# A nanobody against a DUF3240 family protein, swap by swap

The surface covered by this nanobody was made of two helical stretches and a short piece of loop on a DUF3240 family protein from Azohydromonas. The target sequence used here may be just one domain of that protein.

Target: MATTVCLTLLVPTPVQQRVIDFLLAQDAAQVEFSMHAVAARGPLVRMQLDEERVLGFAARTEVKLLLPQPVCEALLPPLRALLAGCDGGFWITPVQRFEAFDATAAAAAGAA

Starting nanobody: EVQLVESGGGLVQAGGSLRLSCVASGITLGRNSNAWYRQPPGNERDWVATITGSRTIYADSVKGRFTVSRDNAKNTLYLQMNSLEPEDTATYYCWDLRRMIWGQGTLVTVSS

Here is the predicted structure of the unmutated complex.
């Protein structure tokens, strides 16, 4: 039985459309994703604007995907190729439990 | 039932070309990502190329030498392999993201 994971991508905000276009080209019933703006600091992120240097944080976008683990493993290689050379990175966390409020939506997330 | 069947493998000399085919039955290719992977003898399965819609993405090791394509009328995924090197020796597998299934594989041996 496939374990659900959350794949989180931290990417430069101008790059987010490249990720969105790739994800939308998959069948929408196969890939749950969301995104939000974050203020980021750390070795994965270079502050490139004067306002970022003053504030001490860089503006980035986090894209979160809920995926069966085999789907995550299949999407990672093309995503890494798509994002080659960008600041940021990714991490994978296990999802202990995932359920849709509407049972018909859950069929898309986990159905064979 | 649902099957992916790879063919076109064989023995070829370095510098040569081969075209692999993957015929799908019980599923329509092209609704999401389709991919080629390869497993060199004694090693793990490596990603080769992905086609999503009309977009193609390649591993660095094969970029410029391999071309993935899909014929919707024949429900067939192709991998054109040019300028083959001994390091390309592997069993090549077709993958369908929607059904999360592999084919049985076709062996390519590139001799020097």

One stretch of the site ran from the target's Asp21 to Gln30, with Gln26 and Asp27 in the loop. The other, from Pro70 to Leu82, offered mostly nonpolar side chains. Numbering runs sequentially along each chain and follows no antibody scheme.

All structures and binding outcomes here were computational estimates, and none was measured. At each step, a script made one or more swaps in the template, meaning the best design so far, and the variant was compared with that template.

## The CDR3 and CDR2 loops

The first step was L97R, in the nanobody's CDR3. The starting design had no reliable placement on the target, so Leu97 had no known partners. The calculation disfavored the swap, and it was dropped. The arginine variant could not be placed reliably either, leaving no contacts to explain the difference.

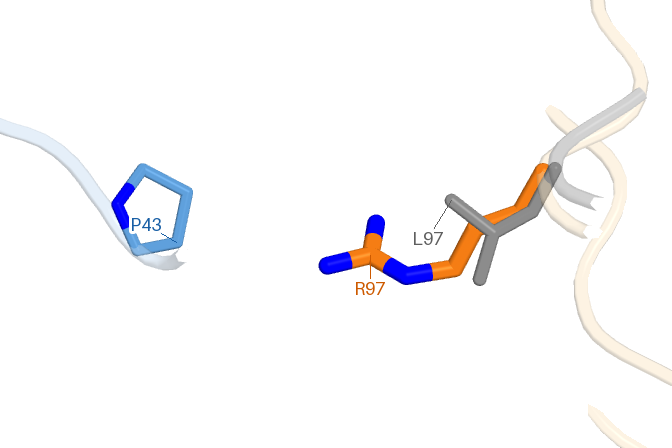
L97R near the target's Pro43, with the old binder laid onto the new pose, the old side chain in gray, the new one in orange and target residues in blue. These views use one predicted model apiece and draw its polar contacts as dashes; some don't hold up in repeat predictions, and the text doesn't count them.

Next came R55I + I57L in CDR2, where neither old residue had defined contacts. The pair was expected to help greatly, and it became the template. The nanobody now had a well-defined pose, with Ile55 against the target's Asp21 and Phe22, and Leu57 among Phe22, Pro78, Ala81 and Leu82. Two branched hydrocarbon side chains plausibly suited this greasy patch, though the step could not show how much each swap contributed.

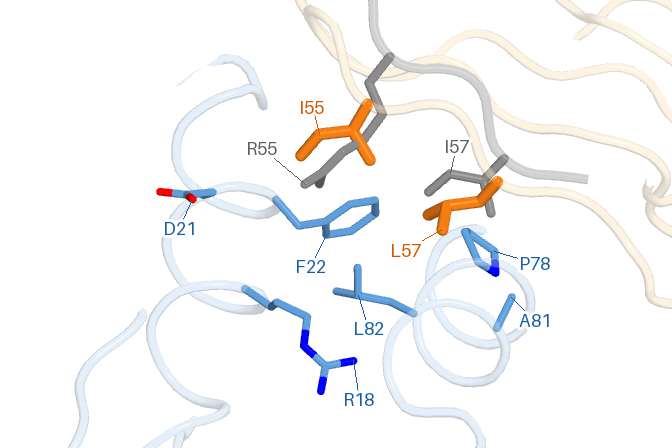
R55I + I57L with the target's Arg18, Asp21, Phe22, Pro78, Ala81 and Leu82.

L97V shortened the CDR3 leucine, which in this template rested on the target's Val71 and Leu75. The variant was expected to be a much weaker binder and was set aside. Its pose was no longer dependable. With one carbon fewer and a branch next to the backbone, valine may have been unable to fill the same space.

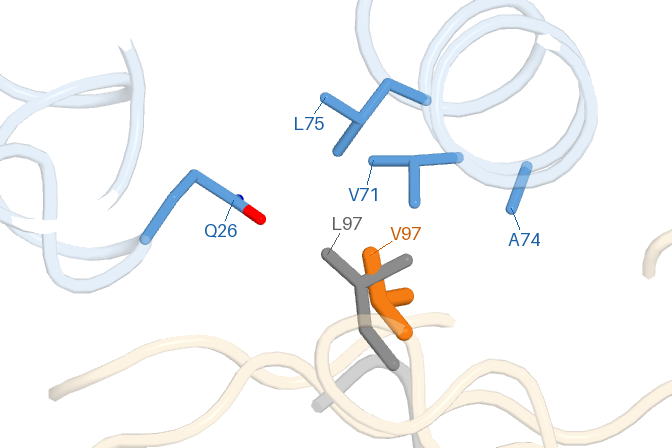
L97V with the target's Gln26, Val71, Ala74 and Leu75.

## Around the target's Pro78 and Leu75

T50L replaced a CDR2 threonine that lay against the target's Pro78. The calculation strongly disfavored it, so threonine stayed. Leu50 still touched Pro78, and the nanobody's Tyr37 even gained a hydrogen bond to the backbone of the target's Ala74. The contacts did not explain the loss, though a bulkier side chain may have nudged the nanobody into a poorer fit.

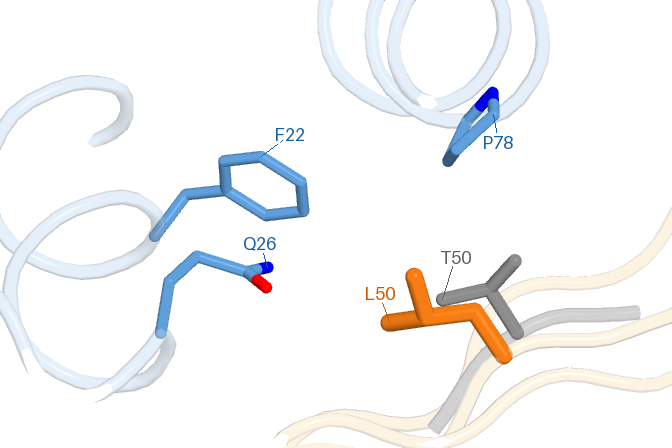
T50L with the target's Phe22, Gln26 and Pro78.

L57A cut back the leucine that touched the target's Phe22, Pro78, Ala81 and Leu82. This was expected to hurt badly, and Leu57 was retained. The alanine variant had no settled position on the target. A lone methyl group probably could not bridge the two helical stretches, which suggested that Leu57 was an anchor whatever Ile55 added.

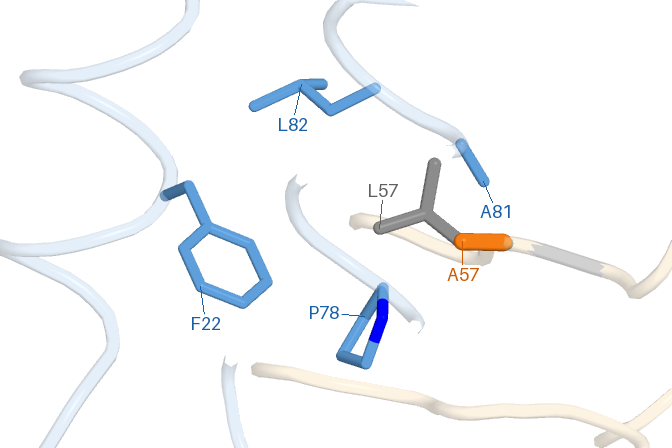
L57A, with the variant laid onto the earlier design's pose beside the target's Phe22, Pro78, Ala81 and Leu82.

L97I exchanged the leucine on the target's Val71 and Leu75 for its isomer. A much weaker binder was expected, and the template stood. Ile97 touched the same two residues, and the hydrogen bond from the nanobody's Tyr37 to the Ala74 backbone appeared again, so the contacts alone gave no reason. Isoleucine and valine both branch at the first side-chain carbon, while leucine branches one carbon farther out. Shape therefore seemed to matter here beyond simple greasiness.

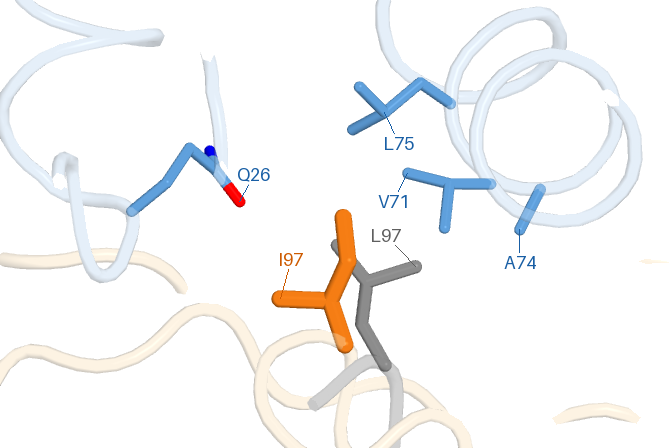
L97I with the target's Gln26, Val71, Ala74 and Leu75.

## Beside the target's Ala25 and Asp27

T52S removed a methyl group from a CDR2 threonine that touched the target's Phe22 and Ala25. The swap was expected to hurt and was not kept. Ser52 still met Phe22 and formed a hydrogen bond to its backbone, but it lost Ala25. Elsewhere, the salt bridge between the nanobody's Arg98 and the target's Asp27 disappeared. The new hydrogen bond apparently did not make up for these losses.

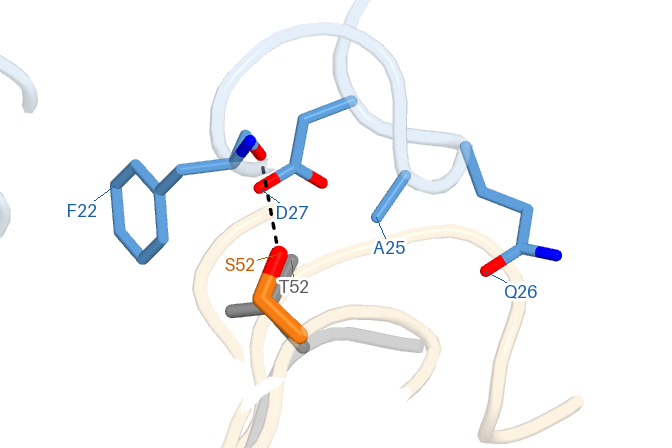
T52S with the target's Phe22, Ala25, Gln26 and Asp27.

G53L put a side chain on the neighboring glycine, which only grazed the target's Ala25. It was heavily disfavored by the calculation, and glycine remained. No trustworthy pose emerged. Leucine may have crowded the target, or the CDR2 turn may have needed a backbone shape that glycine adopts most easily.

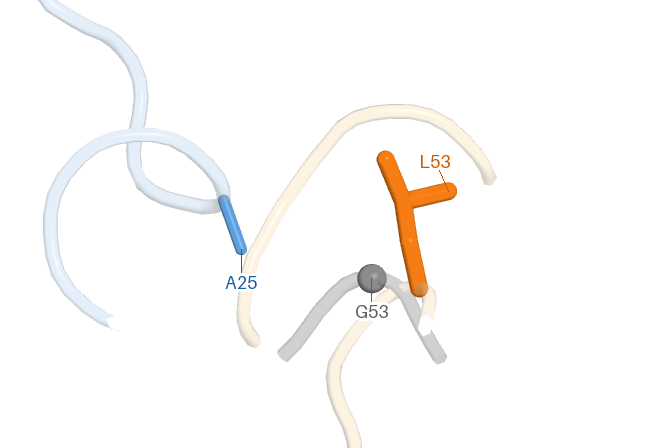
G53L with the target's Ala25.

R98K changed the CDR3 arginine that formed the salt bridge with the target's Asp27. Predicted binding was essentially unchanged, so the template kept arginine. Lys98 made only marginal contact with Asp27. A tight salt bridge thus seemed dispensable, at least while a long, positively charged side chain remained nearby.

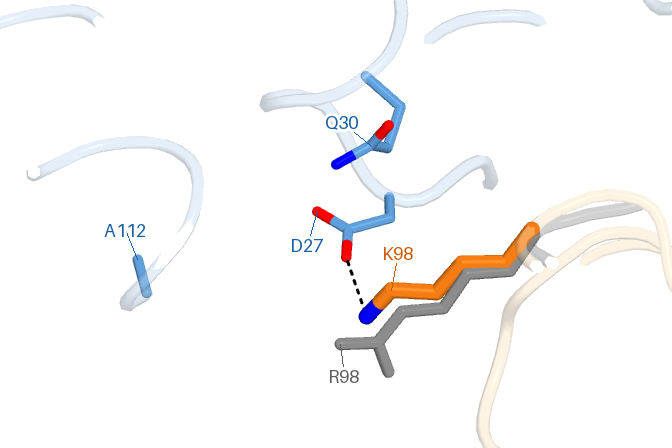
R98K with the target's Asp27, Gln30 and Ala112.

R98N replaced the same partner of Asp27 with a shorter, neutral residue. This variant was expected to be a weaker binder and was discarded. Asn98 leaned on the target's Gln30 and no longer met Asp27. Taken with the lysine result, that pointed to charge, reach or both as the useful features.

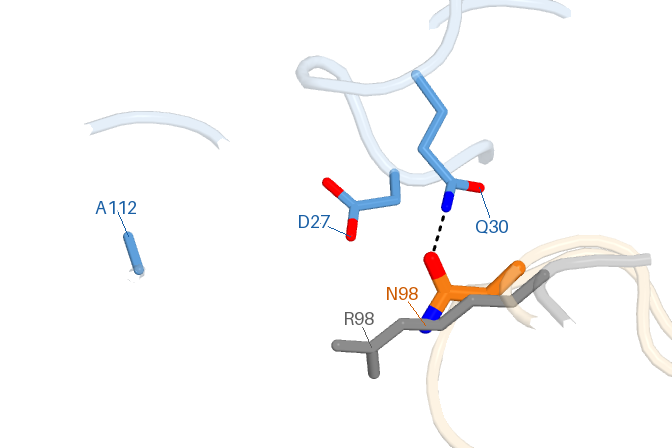
R98N with the target's Asp27, Gln30 and Ala112.

T52V returned to the threonine on the target's Phe22 and Ala25, exchanging its hydroxyl for a methyl group. The calculation favored the swap, and it entered the template. Val52 kept both contacts and added the target's Gln26. Valine ranked above threonine and threonine above serine, which suggested that this spot rewarded compact nonpolar surface more than hydrogen bonding.

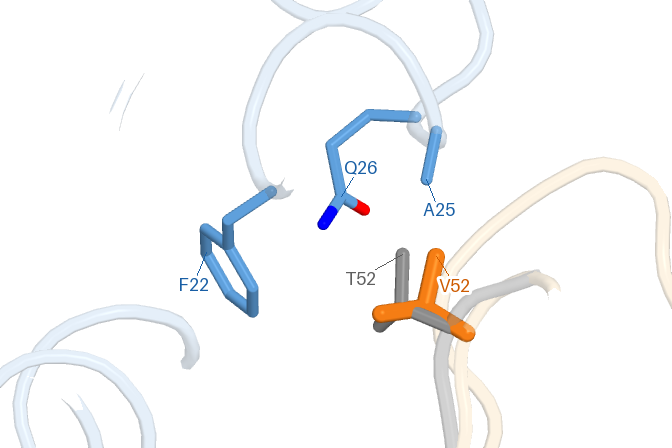
T52V with the target's Phe22, Ala25 and Gln26.

## Nanobody positions 58 and 99

Y58V replaced a CDR2 tyrosine that just brushed the target's Ala81. The calculation was indifferent, and the swap was not carried forward. Val58 brushed Ala81 just as lightly, so the aromatic ring had probably contributed little to the interface.

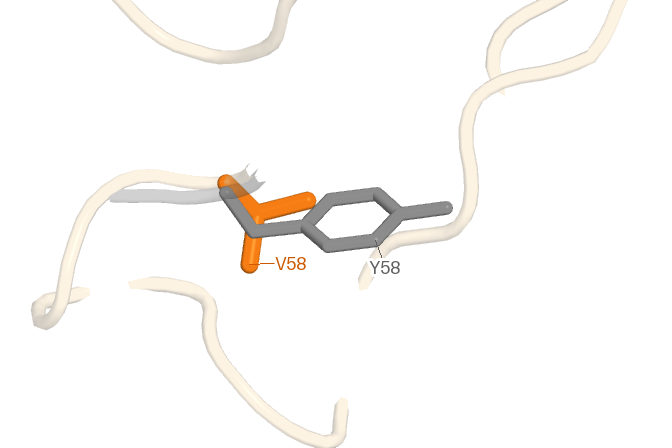
Y58V, with no target residue close enough to be drawn.

R99H altered a CDR3 arginine with no consistent partner on the target. It was expected neither to help nor to hurt, and Arg99 stayed. Histidine found no lasting contact either, as would fit a position outside the interface.

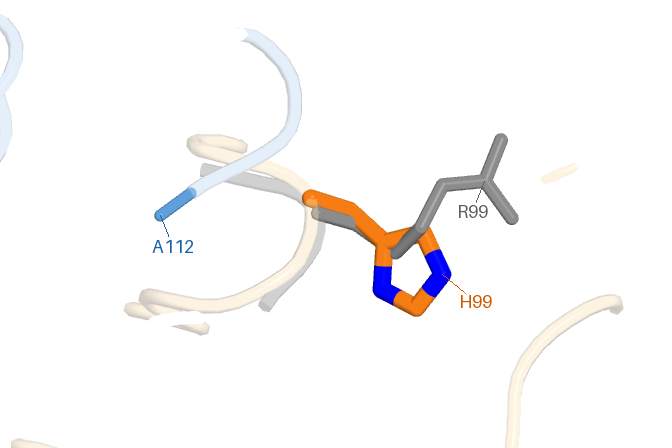
R99H with the target's Ala112.

R99V tried a small nonpolar residue in place of that same unengaged arginine. Once more, predicted binding hardly moved and the template was left alone. Val99 had no regular partner, and although the nanobody's Leu97 lost its contact with the target's Val71, this carried no evident cost. Position 99 seemed tolerant of quite different chemistries.

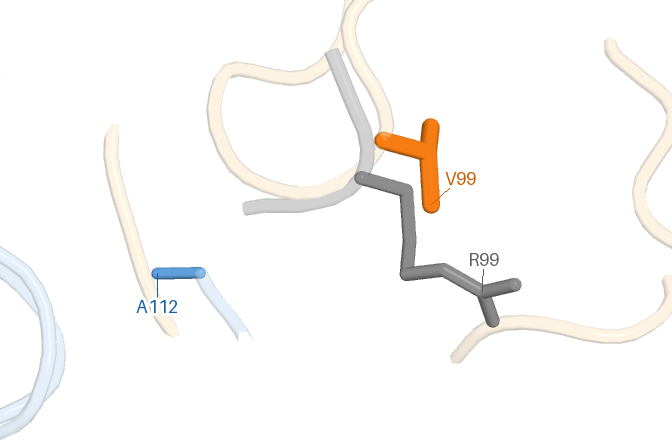
R99V with the target's Ala112.

## Facing the target's Gln26 and Pro78

S33N changed a CDR1 serine that hydrogen-bonded to the target's Gln26 through both its backbone and its side chain. The variant was expected to be a stronger binder and became the template. Asn33 kept a hydrogen bond to Gln26 and also lay against it, while the backbone bond was lost, as was the contact between the nanobody's Leu57 and the target's Ala81. The larger amide may have fitted the glutamine more snugly while still satisfying its polar groups.

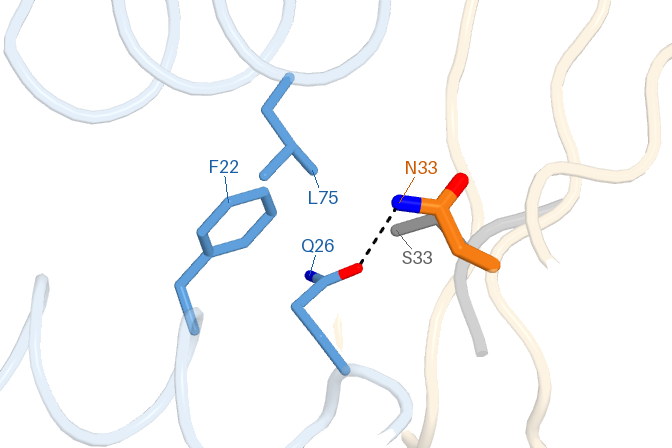
S33N with the target's Phe22, Gln26 and Leu75.

T50M placed a long, flexible side chain where threonine met the target's Pro78. It was expected to hurt severely and was rejected. The nanobody could no longer be placed with confidence. Since leucine had also fared poorly here, the likeliest reading was limited room, although loss of the threonine hydroxyl could also have mattered.

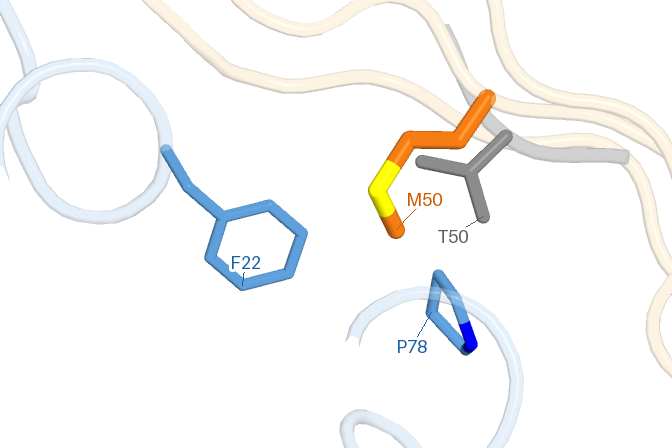
T50M with the target's Phe22 and Pro78.

## What this target wants from a binder

The best design carried S33N + T52V + R55I + I57L. It was expected to be a far stronger binder than the starting nanobody, and its interface was modelled with confidence.

Best design: EVQLVESGGGLVQAGGSLRLSCVASGITLGRNNNAWYRQPPGNERDWVATIVGSITLYADSVKGRFTVSRDNAKNTLYLQMNSLEPEDTATYYCWDLRRMIWGQGTLVTVSS

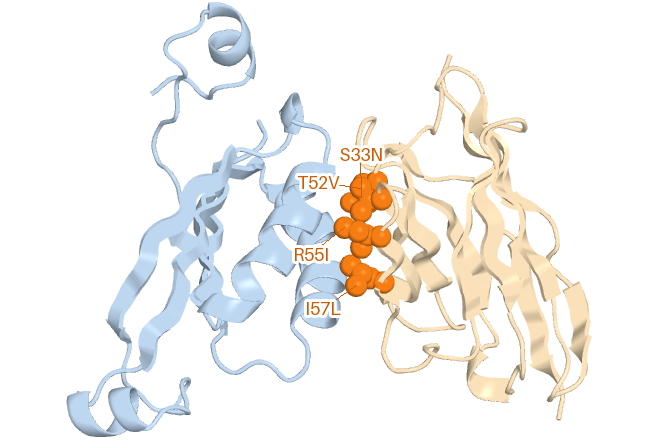
The whole final complex, with the target in pale blue, the nanobody in pale orange and side chains that differ from the start as orange spheres.

The predictions favored a nonpolar cluster around the target's Phe22, made of the nanobody's Val52, Ile55 and Leu57. Position 52 did best with compact valine, and position 57 needed more bulk than alanine, with leucine reaching across to Pro78 and Leu82. Ile55 was only ever tested as part of a pair. Nearby, the nanobody's Thr50 rested on Pro78, and its framework Trp47, which was never varied, covered Pro77, Pro78 and Ala81.

In CDR3, the calculations preferred leucine at position 97, where it lay on the target's Val71 and Leu75 and its backbone hydrogen-bonded to Gln30. On the polar side of the site, they favored asparagine at position 33 against Gln26, and arginine or lysine at position 98 near Asp27. Positions 58 and 99 tolerated the swaps tried.

The predictions argued against larger side chains at nanobody positions 50 and 53, smaller ones at 52 and 57, valine or isoleucine at 97, and a short neutral residue at 98. Across this largely nonpolar site, they favored side chains of fitting size and shape, and an added hydrogen bond did not by itself signal a better design.